Interviewer: The target is Methyltransferase type 11, with this sequence: MINSLKSTIKKNLPVFVKRFINRIGLYQGFVPPQGKISWGDFNSVMPFSNDFGFDRGGAVDRYYIEKFLDEQSVHIKGNVLEIADNAYTLKYGGSNVTKSDVLHLNAGTPGATYIGDLSKGEHLPSEHFDCIILTQTLHLIYDYTSALKHCYRILKKDGILLITTPGISQIDRGEWGQYWLWSFNEHSMKRILTELFPANSFQIQTYGNVYAATTFLYGAGLSEVDQSKLDVRDTAYSVIVGVQLKKQA

The starting nanobody, numbered sequentially along its chain, is: QVQLVESGGGLVQPGGSLRLSCAASGSIFSYSNFGWYRQAPGKQRELVAHITWLDVATYADSVKGRFTISRDNAKNTVYLQMNSLKPEDTAVYYCNEKKPLYNPYLAINEDAYNSWGQGTQVTVSS

Modelled complex:
């Protein structure tokens, strides 16, 4: 009876009142009537940032990548390969890492220990790594199938491949935009991995929701979004797709 | 446009201490990796200490236990605390920043992602 009365009162409030009390957290689940959306700053065809929000306090998708790697940190041990940088290896692996290797596409600054295109990775040592951290890389590789096969080959038995890919995302406007070839979701990733690898060798987790996707697409900074809303997972609006793949013994 | 300004160098006796500072402007500081490098006369520039954007420090063997790198994201400043200085530590010390790459696999133009300071002289007189 009290819940029914509260529901009736909420139903009869003016739209601007419902919108206001939703905005301050006193009413949840507000949906504007058709034609009554208040667009605010999300009314432009230009984003707030062309740099994924890095220039506004951090990128929303990095929040999810770091969340995934933290959840997987027990697997970041032994001989670890990471792409271009070893910051995640050092942070999440710590003293459990016996060797930190870095793959870079081109010969570059000191710190790279392997050079080359992962899809043509025959030169990489078979059964060498306990863990591979492959963040934000597969969407840039046309022959992602060969890249995945090489990652599996270079893993030791029982080794772990950790993958993140963009889901719902803008394409980079800079020098990398022409190399952004793929978008992945849980369904495409599941199909790809099932065709390539043994049954039950992988787990897929997705991160994001409509709030996260919308704020990320506009390039809002991590420091200016409501971070409590980022942890709600909605597979229809995945910003990041995370994969843990174990090489069978 | 990133600018890195080193300070805190000078003349010190063996066994002494100095604290170098690197002030960064125009940087996405919280997501950058920073390094201190040094170059002695007639020698190649060498890495001394490195700190990741996740605040994990690493050191060259020659300075472990004597030098400490740190960062203050609120002040956009990287520090190198140098203790127990030796004549062999005499060099020009350079701050380096490697800014974040959203898609690092394809980093083709390395120079666009690395910035260097002008250097600060450290002299340890025997």
């Amino acid at each position: 009876m009290i819940n029914s009365l509260k529901s009736t009162i909420k139903k009869n409030l003016p739209v601007f009142v419902k919108r206001f009390i939703n905005r301050i957290g006193l009413y949840q689940g507000f949906v504007p009537p058709q034609g009554k959306i208040s667009w605010g700053d999300f009314n432009s065809v230009m984003p707030f940032s062309n740099d994924f929000g890095f220039d506004r306090g951090g990128a929303v998708d990095r929040y999810y990548i770091e969340k995934f790697l933290d959840e997987q940190s027990v697997h970041i041990k032994g001989n670890v390969l990471e792409i271009a940088d070893n910051a995640y290896t050092l942070k999440y692996g710590g003293s459990n890492v016996t060797k930190s290797d870095v793959l870079h596409l081109n010969a570059g600054t000191p710190g790279a220990t392997y050079i080359g295109d992962l899809s043509k990775g025959e030169h990489l040592p078979s059964e060498h790594f306990d863990c591979i951290i492959l963040t934000q890389t597969l969407h840039l590789i046309y022959d992602y199938t060969s890249a995945l096969k090489h990652c599996y080959r270079i893993l030791k038995k029982d080794g772990i491949l950790l993958i993140t890919t963009p889901g719902i995302s803008q394409i980079d406007r800079g020098e990398w935009g022409q190399y952004w070839l793929w978008s992945f979701n849980e369904h495409s990733m599941k199909r790809i991995l099932t065709e390539l690898f043994p049954a039950n060798s992988f787990q897929i987790q997705t991160y994001g929701n409509v709030y996260a996707a919308t704020t990320f697409l506009y390039g809002a900074g991590l420091s200016e979004v409501d971070q409590s809303k980022l942890d709600v997972r909605d597979t229809a609006y995945s910003v990041i797709v995370g994969v843990q793949l174990k090489k069978q013994a | 446009q990133v600018q890195l300004v080193e300070s805190g160098g000078g003349l010190v006796q063996p066994g002494g201490s100095l604290r170098l500072s690197c002030a960064a402007s125009g940087s996405i500081f919280s997501y950058s990796n920073f390094g201190w490098y040094r170059q002695a006369p007639g020698k190649q520039r060498e890495l001394v200490a490195h700190i990741t954007w996740l605040d994990v420090a690493t050191y060259a063997d020659s300075v472990k236990g004597r030098f400490t790198i740190s960062r203050d994201n609120a002040k956009n400043t990287v520090y190198l605390q140098m203790n127990s200085l030796k004549p062999e530590d005499t060099a020009v010390y350079y701050c380096n920043e490697k800014k974040p790459l959203y898609n690092p696999y394809l980093a083709i133009n390395e120079d666009a992602y690395n910035s260097w300071g002008q250097g600060t002289q450290v002299t340890v007189s025997s």

Designer: Every structure and binding change here is a computational prediction, not an observation.

Interviewer: The first mutant combines Tyr31→Arg, Pro104→Ile, Leu106→Asp and Tyr113→Leu in the binder. What happens?

Designer: It is predicted to weaken binding, and its placement is uncertain. Originally, Tyr31 rests on target Phe54, Pro104 on Ala84, Leu106 on Leu140, Trp176 and Tyr179, and Tyr113 on Glu175 and Trp176. Charges may suit the greasy patches at 31 and 106 poorly, but no swap is isolated.

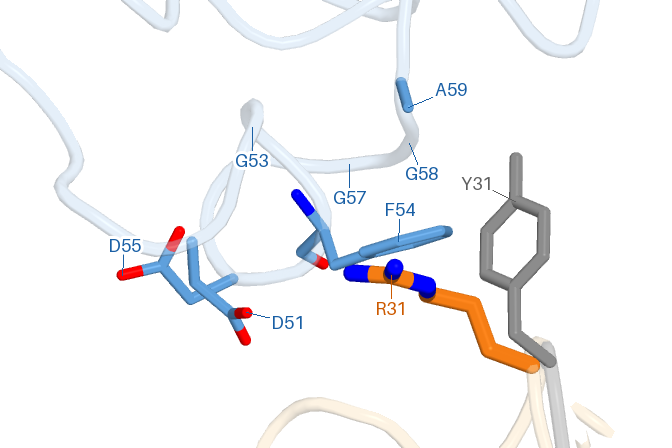
Tyr31→Arg overlaid on the earlier pose near target Phe54 and Gly58, with the old side chain gray, the new orange and target residues blue. Only one of the repeated predictions is pictured each time, with dashes for its possible hydrogen bonds; the discussion ignores those that don't recur across predictions.

Interviewer: What about Lys98→Gln and Pro104→Arg, both in CDR3?

Designer: The modelled interface improves, and this becomes the parent sequence. Gln98 grazes target Pro110, where lysine grazed Ala84 and Thr109. Position 104 trades its Ala84 contact for a backbone hydrogen bond to the target's His104, while binder Tyr113 loses its bond to Glu175. These small shifts don't clearly explain the gain.

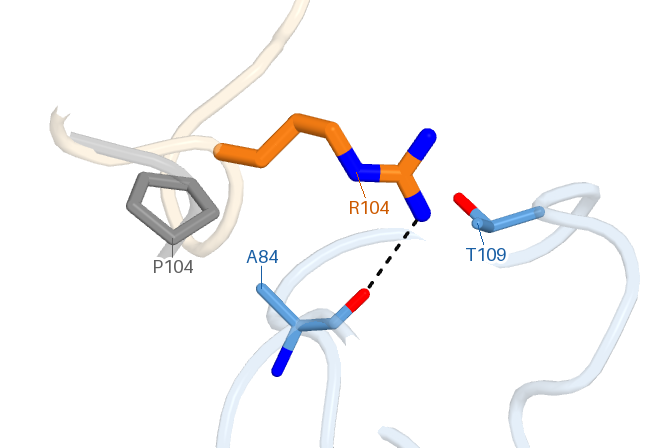
Pro104→Arg, with target Ala84 and Thr109.

Interviewer: And Trp53→Arg in CDR2, with Asn96→Phe in CDR3?

Designer: Predicted binding weakens sharply. Trp53 lies against target Arg62, Glu66, Ala87 and Tyr88. Arginine forms a salt bridge with Asp85 and a hydrogen bond to Tyr88, but gives up that packing and approaches the like-charged Arg62. Neither residue at 96 holds a steady contact. Lost packing may be the cost in this parent.

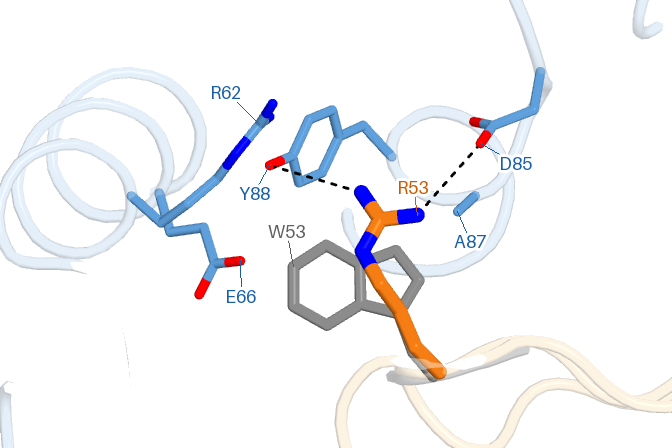
Trp53→Arg, with target Arg62, Asp85 and Tyr88.

Interviewer: How do Asn33→Asp, Trp53→Tyr, Leu101→Thr and Ala107→Phe fare together?

Designer: They are predicted to diminish binding. In CDR1, Asp33 loses asparagine's hydrogen bond to target Asp85, which it may repel. Tyr53 replaces packing with hydrogen bonds to Arg62, Glu66 and Tyr88. Thr101 sits closer against Trp176, but Phe107 loses alanine's backbone bond to Asn106. Any of these could contribute.

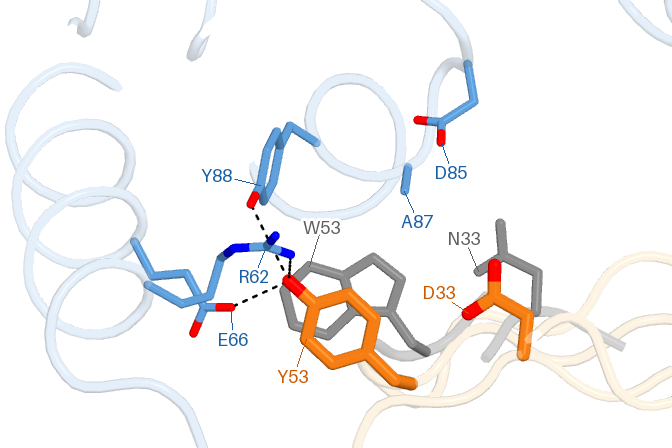
Trp53→Tyr and Asn33→Asp, with target Arg62, Glu66, Asp85 and Tyr88.

Interviewer: What if Tyr102→His is paired with Tyr113→His?

Designer: Predicted binding holds steady, so the parent stays. His102 keeps tyrosine's contacts with target Phe52, Phe54 and Asp61, losing Trp180. His113 still touches and hydrogen-bonds to Trp176. A smaller polar ring seems adequate at both CDR3 positions.

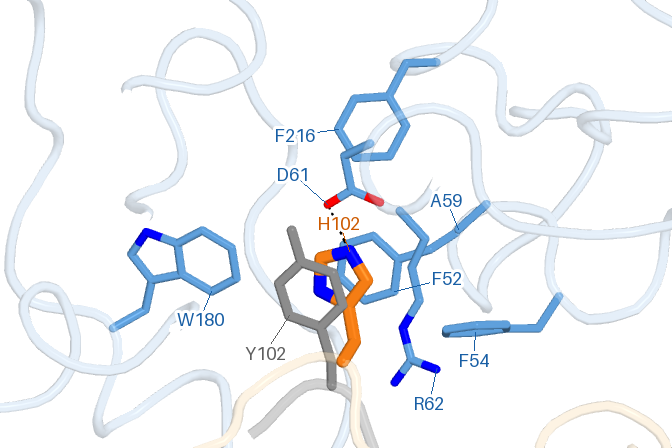
Tyr102→His, with target Phe52, Phe54, Asp61 and Trp180.

Interviewer: What does Ile28→Val do alone?

Designer: The modelled interface is about as good as before. Isoleucine in CDR1 leans on target Phe54, while the shorter valine only brushes it, suggesting this contact matters little.

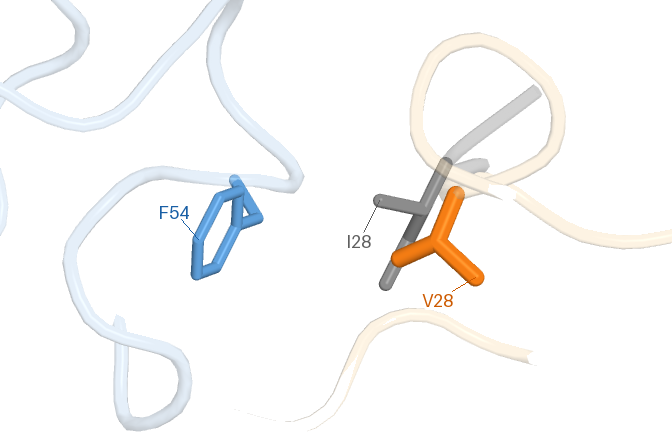
Ile28→Val, with target Phe54.

Interviewer: And Asn33→Ser with Leu101→Phe?

Designer: There is no real change in predicted binding. Ser33 drops the hydrogen bond to target Asp85, so that bond looks dispensable here. Position 101 stays peripheral, skimming Arg62 and Asp85 instead of Trp176.

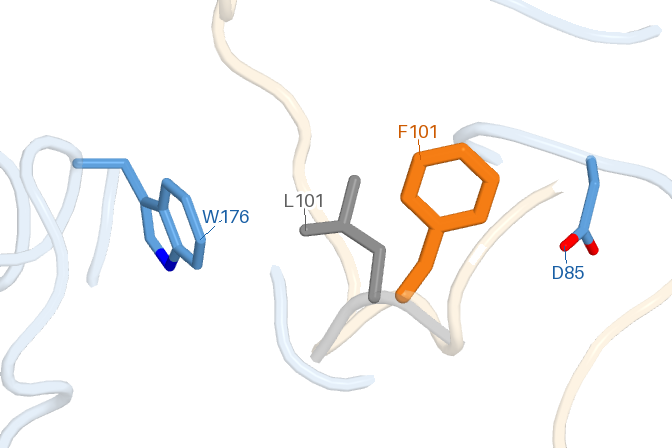
Leu101→Phe, with target Asp85 and Trp176.

Interviewer: Next come Thr52→Glu, Leu54→Gly, Arg104→His and Leu106→Phe.

Designer: The modelled interface deteriorates badly, with no reliable placement. In the parent, Thr52 touches target Ala87, Leu54 covers Ala87, Tyr88 and Lys91, Arg104 bonds to the target's His104 through its backbone, and Leu106 meets Leu140 and Tyr179. Stripping away leucine's nonpolar cover at 54 is one plausible cause among several.

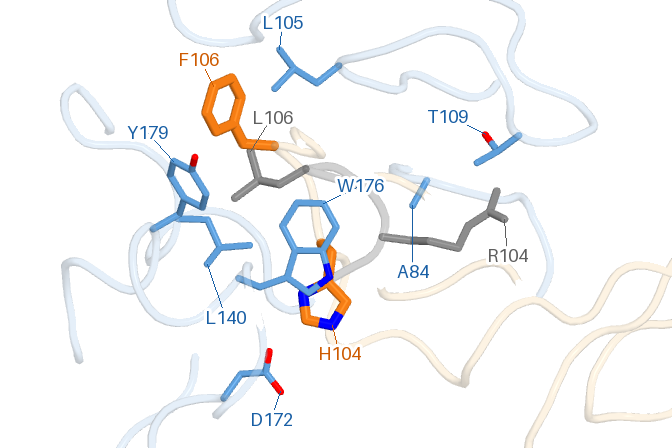
Leu106→Phe and Arg104→His, with target Ala84, Leu140 and Tyr179.

Interviewer: How about Ser27→Leu, Leu54→Asp, Leu106→Met and Tyr113→Lys?

Designer: These are predicted to weaken binding greatly, leaving the pose unresolved. Ser27 only skims target Asp55, but Leu54 lies on the Ala87 helix, Leu106 on Leu140 and Tyr179, and Tyr113 on Trp176. Charges at 54 and 113 may suit those surfaces poorly. Both mutants lacking Leu54 fare badly, though neither isolates it.

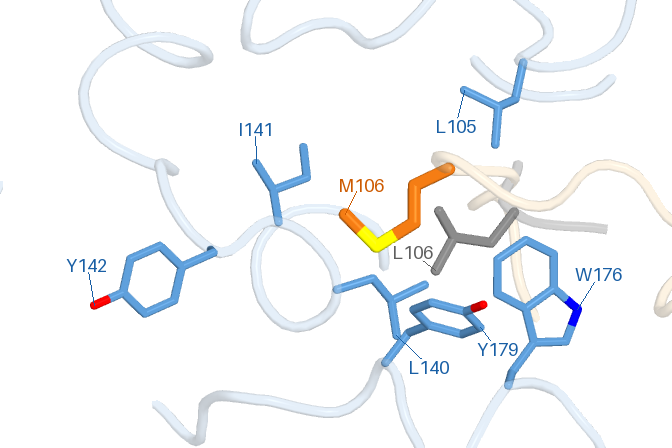
Leu106→Met, with target Leu140, Trp176 and Tyr179.

Interviewer: What does the reversal Arg104→Pro do?

Designer: Predicted binding is essentially unchanged. Proline loses the backbone bond to target His104 and makes no lasting contact, while binder Tyr113 gains one with Thr109. Arginine therefore seems unnecessary in this parent, hinting that Gln98 mattered more in the earlier pair.

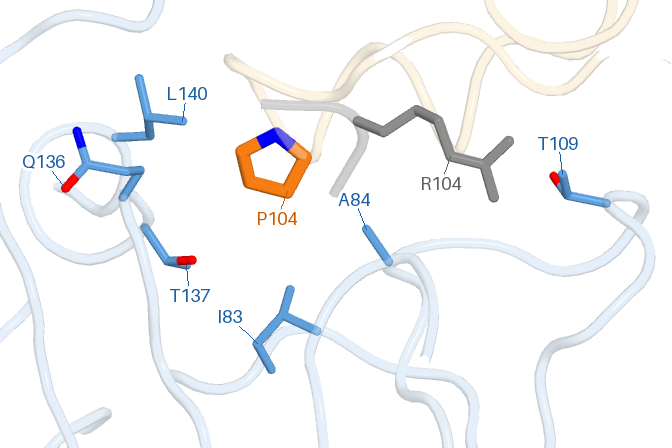
Arg104→Pro, with target Ala84, Thr109 and Gln136.

Interviewer: And Val56→Ala with Tyr113→His?

Designer: That mutant is predicted to diminish binding. In CDR2, valine spans target Leu90 and Lys91, but alanine reaches only Leu90. His113 preserves the Trp176 contacts and was tolerated earlier, so the smaller side chain at 56 is the likelier cause.

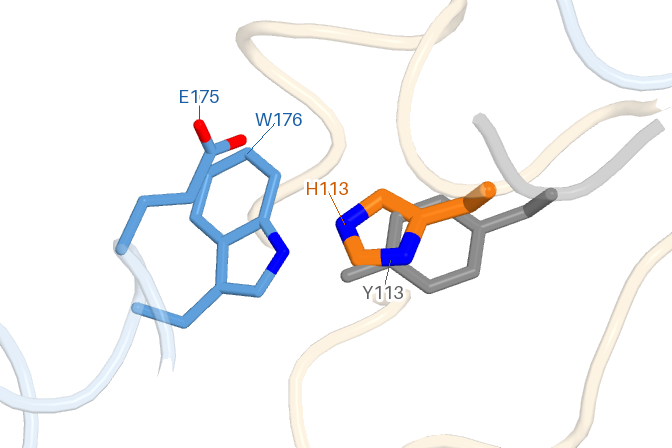
Tyr113→His, with target Glu175 and Trp176.

Interviewer: What follows from Pro100→Arg and Leu106→Ala in CDR3?

Designer: They are predicted to boost binding, and both carry forward. Position 100 leaves target Phe54 to lie against Asp85 and form a salt bridge, despite nearby Arg62. Ala106 gives up leucine's close fit with Leu140 and Tyr179 for glancing contacts. Reaching Asp85 may help, or the loop may settle better without proline and leucine.

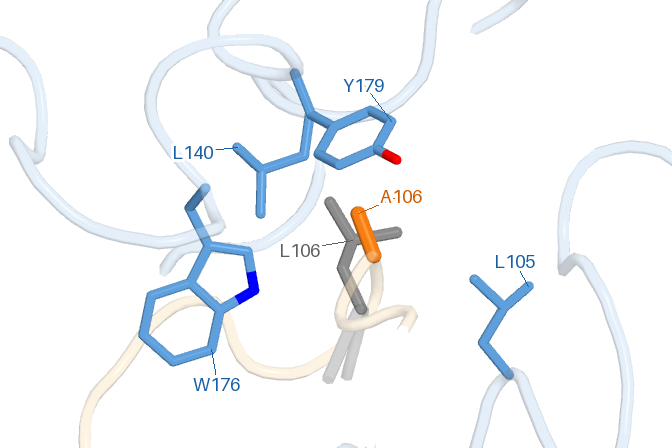
Leu106→Ala, with target Leu140, Trp176 and Tyr179.

Interviewer: Now take Thr52→Ser, Trp53→Arg, Asn96→Phe and Ile108→Leu.

Designer: Together they are predicted to strengthen binding, giving a new parent sequence. Ser52 keeps the contact with target Ala87. Arg53 pairs with Asp85, still near Arg62, but this time retains packing on Ala87 and Tyr88. Phe96 settles on Pro110, which asparagine only grazed. Leu108 keeps Tyr179, adds Trp176 and moves its backbone bond from Glu175 to Asn106. The swaps at 53 and 96 fared badly before, so their value apparently depends on the surrounding sequence.

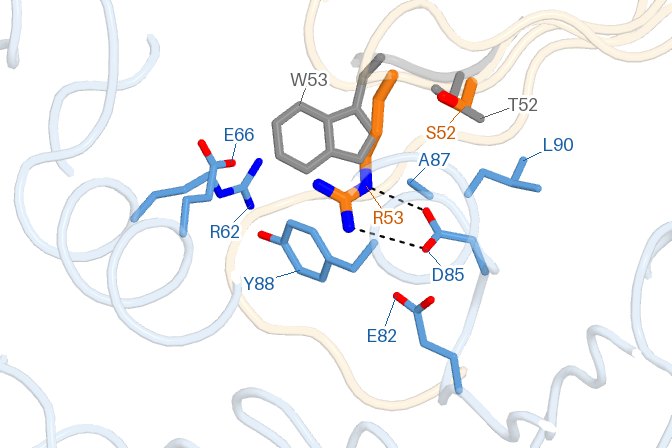
Trp53→Arg and Thr52→Ser, with target Arg62, Asp85, Ala87 and Tyr88.

Interviewer: What about Ser52→Asn, Asn103→His, Arg104→Lys and Tyr105→Leu?

Designer: Modelled binding falls steeply. Asn52 still meets target Ala87, His103 gains contacts with Phe52, Asp172 and Trp180, and Lys104 gains salt bridges to Glu82 and Asp85. However, Leu105 loses tyrosine's hydrogen bond to the target's Leu118 backbone and its packing on Leu105, Thr137 and Ile141. Losing that hydroxyl-tipped ring may outweigh the additions, though it isn't tested alone.

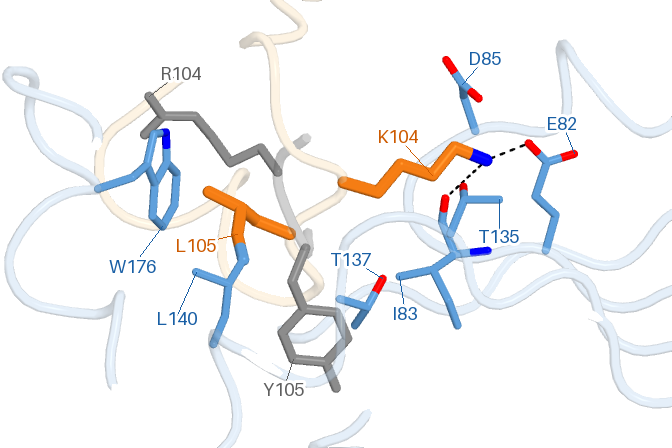
Arg104→Lys and Tyr105→Leu, with target Glu82, Asp85, Thr137 and Leu140.

Interviewer: And Arg100→Ile by itself?

Designer: The modelled interface improves, and the parent sequence takes on Ile100. Isoleucine keeps arginine's packing on target Ala84 and Asp85 but loses its hydrogen bonds to Ala84 and His104. Binder Glu110 now bonds to His104, Tyr102 bonds to Gln136, and Gln98 touches Thr109. With binder Arg53 already pairing with Asp85, a compact nonpolar residue may suffice while leaving its neighbours room.

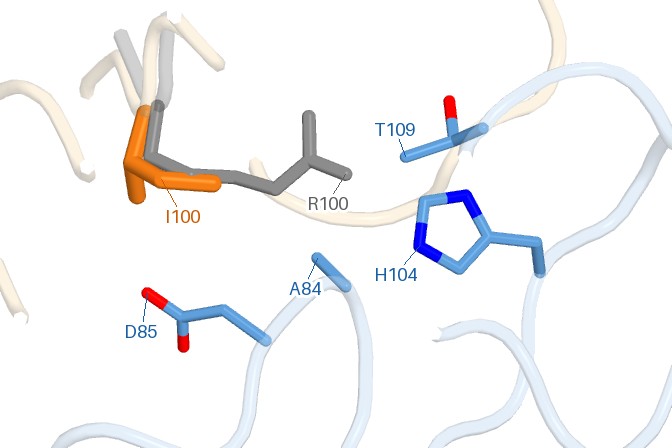
Arg100→Ile, with target Ala84, Asp85 and His104.

Interviewer: What happens with Arg53→Trp and Ile100→Gly?

Designer: The pair is predicted to weaken binding. Trp53 covers target Arg62, Ala87 and Tyr88, but offers Asp85 a hydrogen bond in place of a salt bridge. Gly100 loses Ala84 and Asp85, and the binder's bonds to Gly58, Gln136 and His104 disappear. Both swaps loosen the hold around Asp85, so either could be responsible.

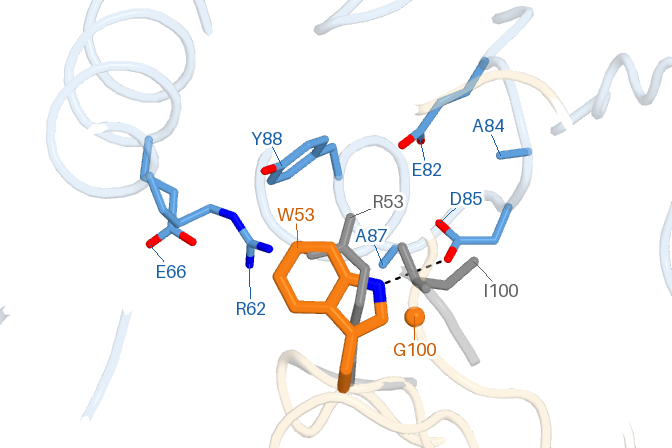
Arg53→Trp and Ile100→Gly, with target Arg62, Ala84, Asp85 and Tyr88.

Interviewer: And Leu108→Lys?

Designer: Predicted binding diminishes. Leucine nestles against target Glu175, Trp176 and Tyr179. Lysine keeps only Tyr179, adding a hydrogen bond there but no salt bridge to Glu175, and binder Asn114 loses its bond to Gly108. This aromatic patch seems to prefer a branched, nonpolar partner.

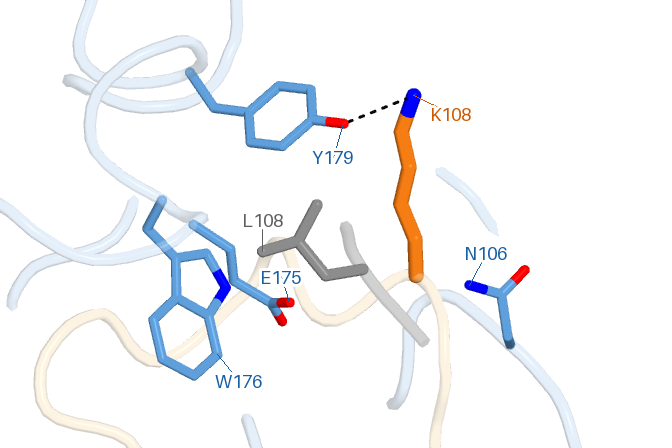
Leu108→Lys, with target Glu175, Trp176 and Tyr179.

Interviewer: Which design is best overall?

Designer: The parent sequence carrying Thr52→Ser, Trp53→Arg, Asn96→Phe, Lys98→Gln, Pro100→Ile, Pro104→Arg, Leu106→Ala and Ile108→Leu. It is predicted to bind far better than the start, with a confidently modelled interface: QVQLVESGGGLVQPGGSLRLSCAASGSIFSYSNFGWYRQAPGKQRELVAHISRLDVATYADSVKGRFTISRDNAKNTVYLQMNSLKPEDTAVYYCFEQKILYNRYAALNEDAYNSWGQGTQVTVSS

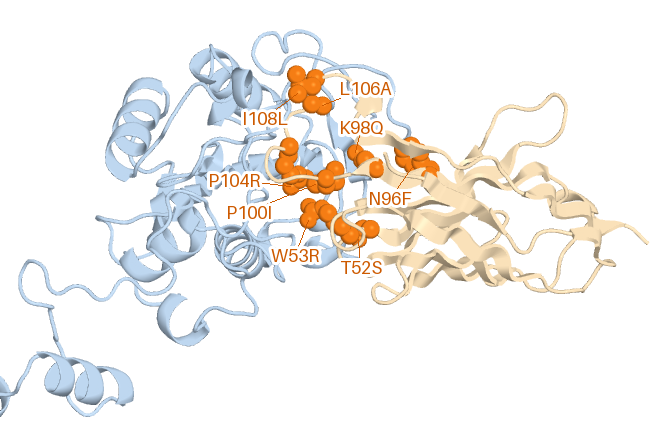
The final complex, with the target pale blue, the binder pale orange and side chains that differ from the start as orange spheres.

Interviewer: What does this target want from a binder?

Designer: The predictions favor nonpolar packing backed by well-placed polar contacts. In CDR2, they favor Leu54 and Val56 over the target helix running through Ala87 to Lys91, with Arg53 pairing with Asp85 provided it also keeps its packing. Arg104 reaches target Glu82 and Asp85 in the final model, although it was dispensable earlier.

Elsewhere in CDR3, they favor Ile100 against target Ala84 and Asp85, Leu108 against Trp176 and Tyr179, and Tyr105 linking the Leu118 backbone with Leu140 and Ile141. Polar rings suit binder positions 102, by target Phe52, Phe54 and Asp61, and 113, by Trp176. Phe96 on target Pro110, Gln98 by Ala84 and a small residue at 106 also belong to the preferred combination.

The predictions argue against lysine at 108 and, less certainly because those swaps come in groups, against shrinking 54, 56 or 100, placing acid at 33 or 54, or replacing Tyr105. Extra hydrogen bonds and salt bridges do not reliably make up for lost packing.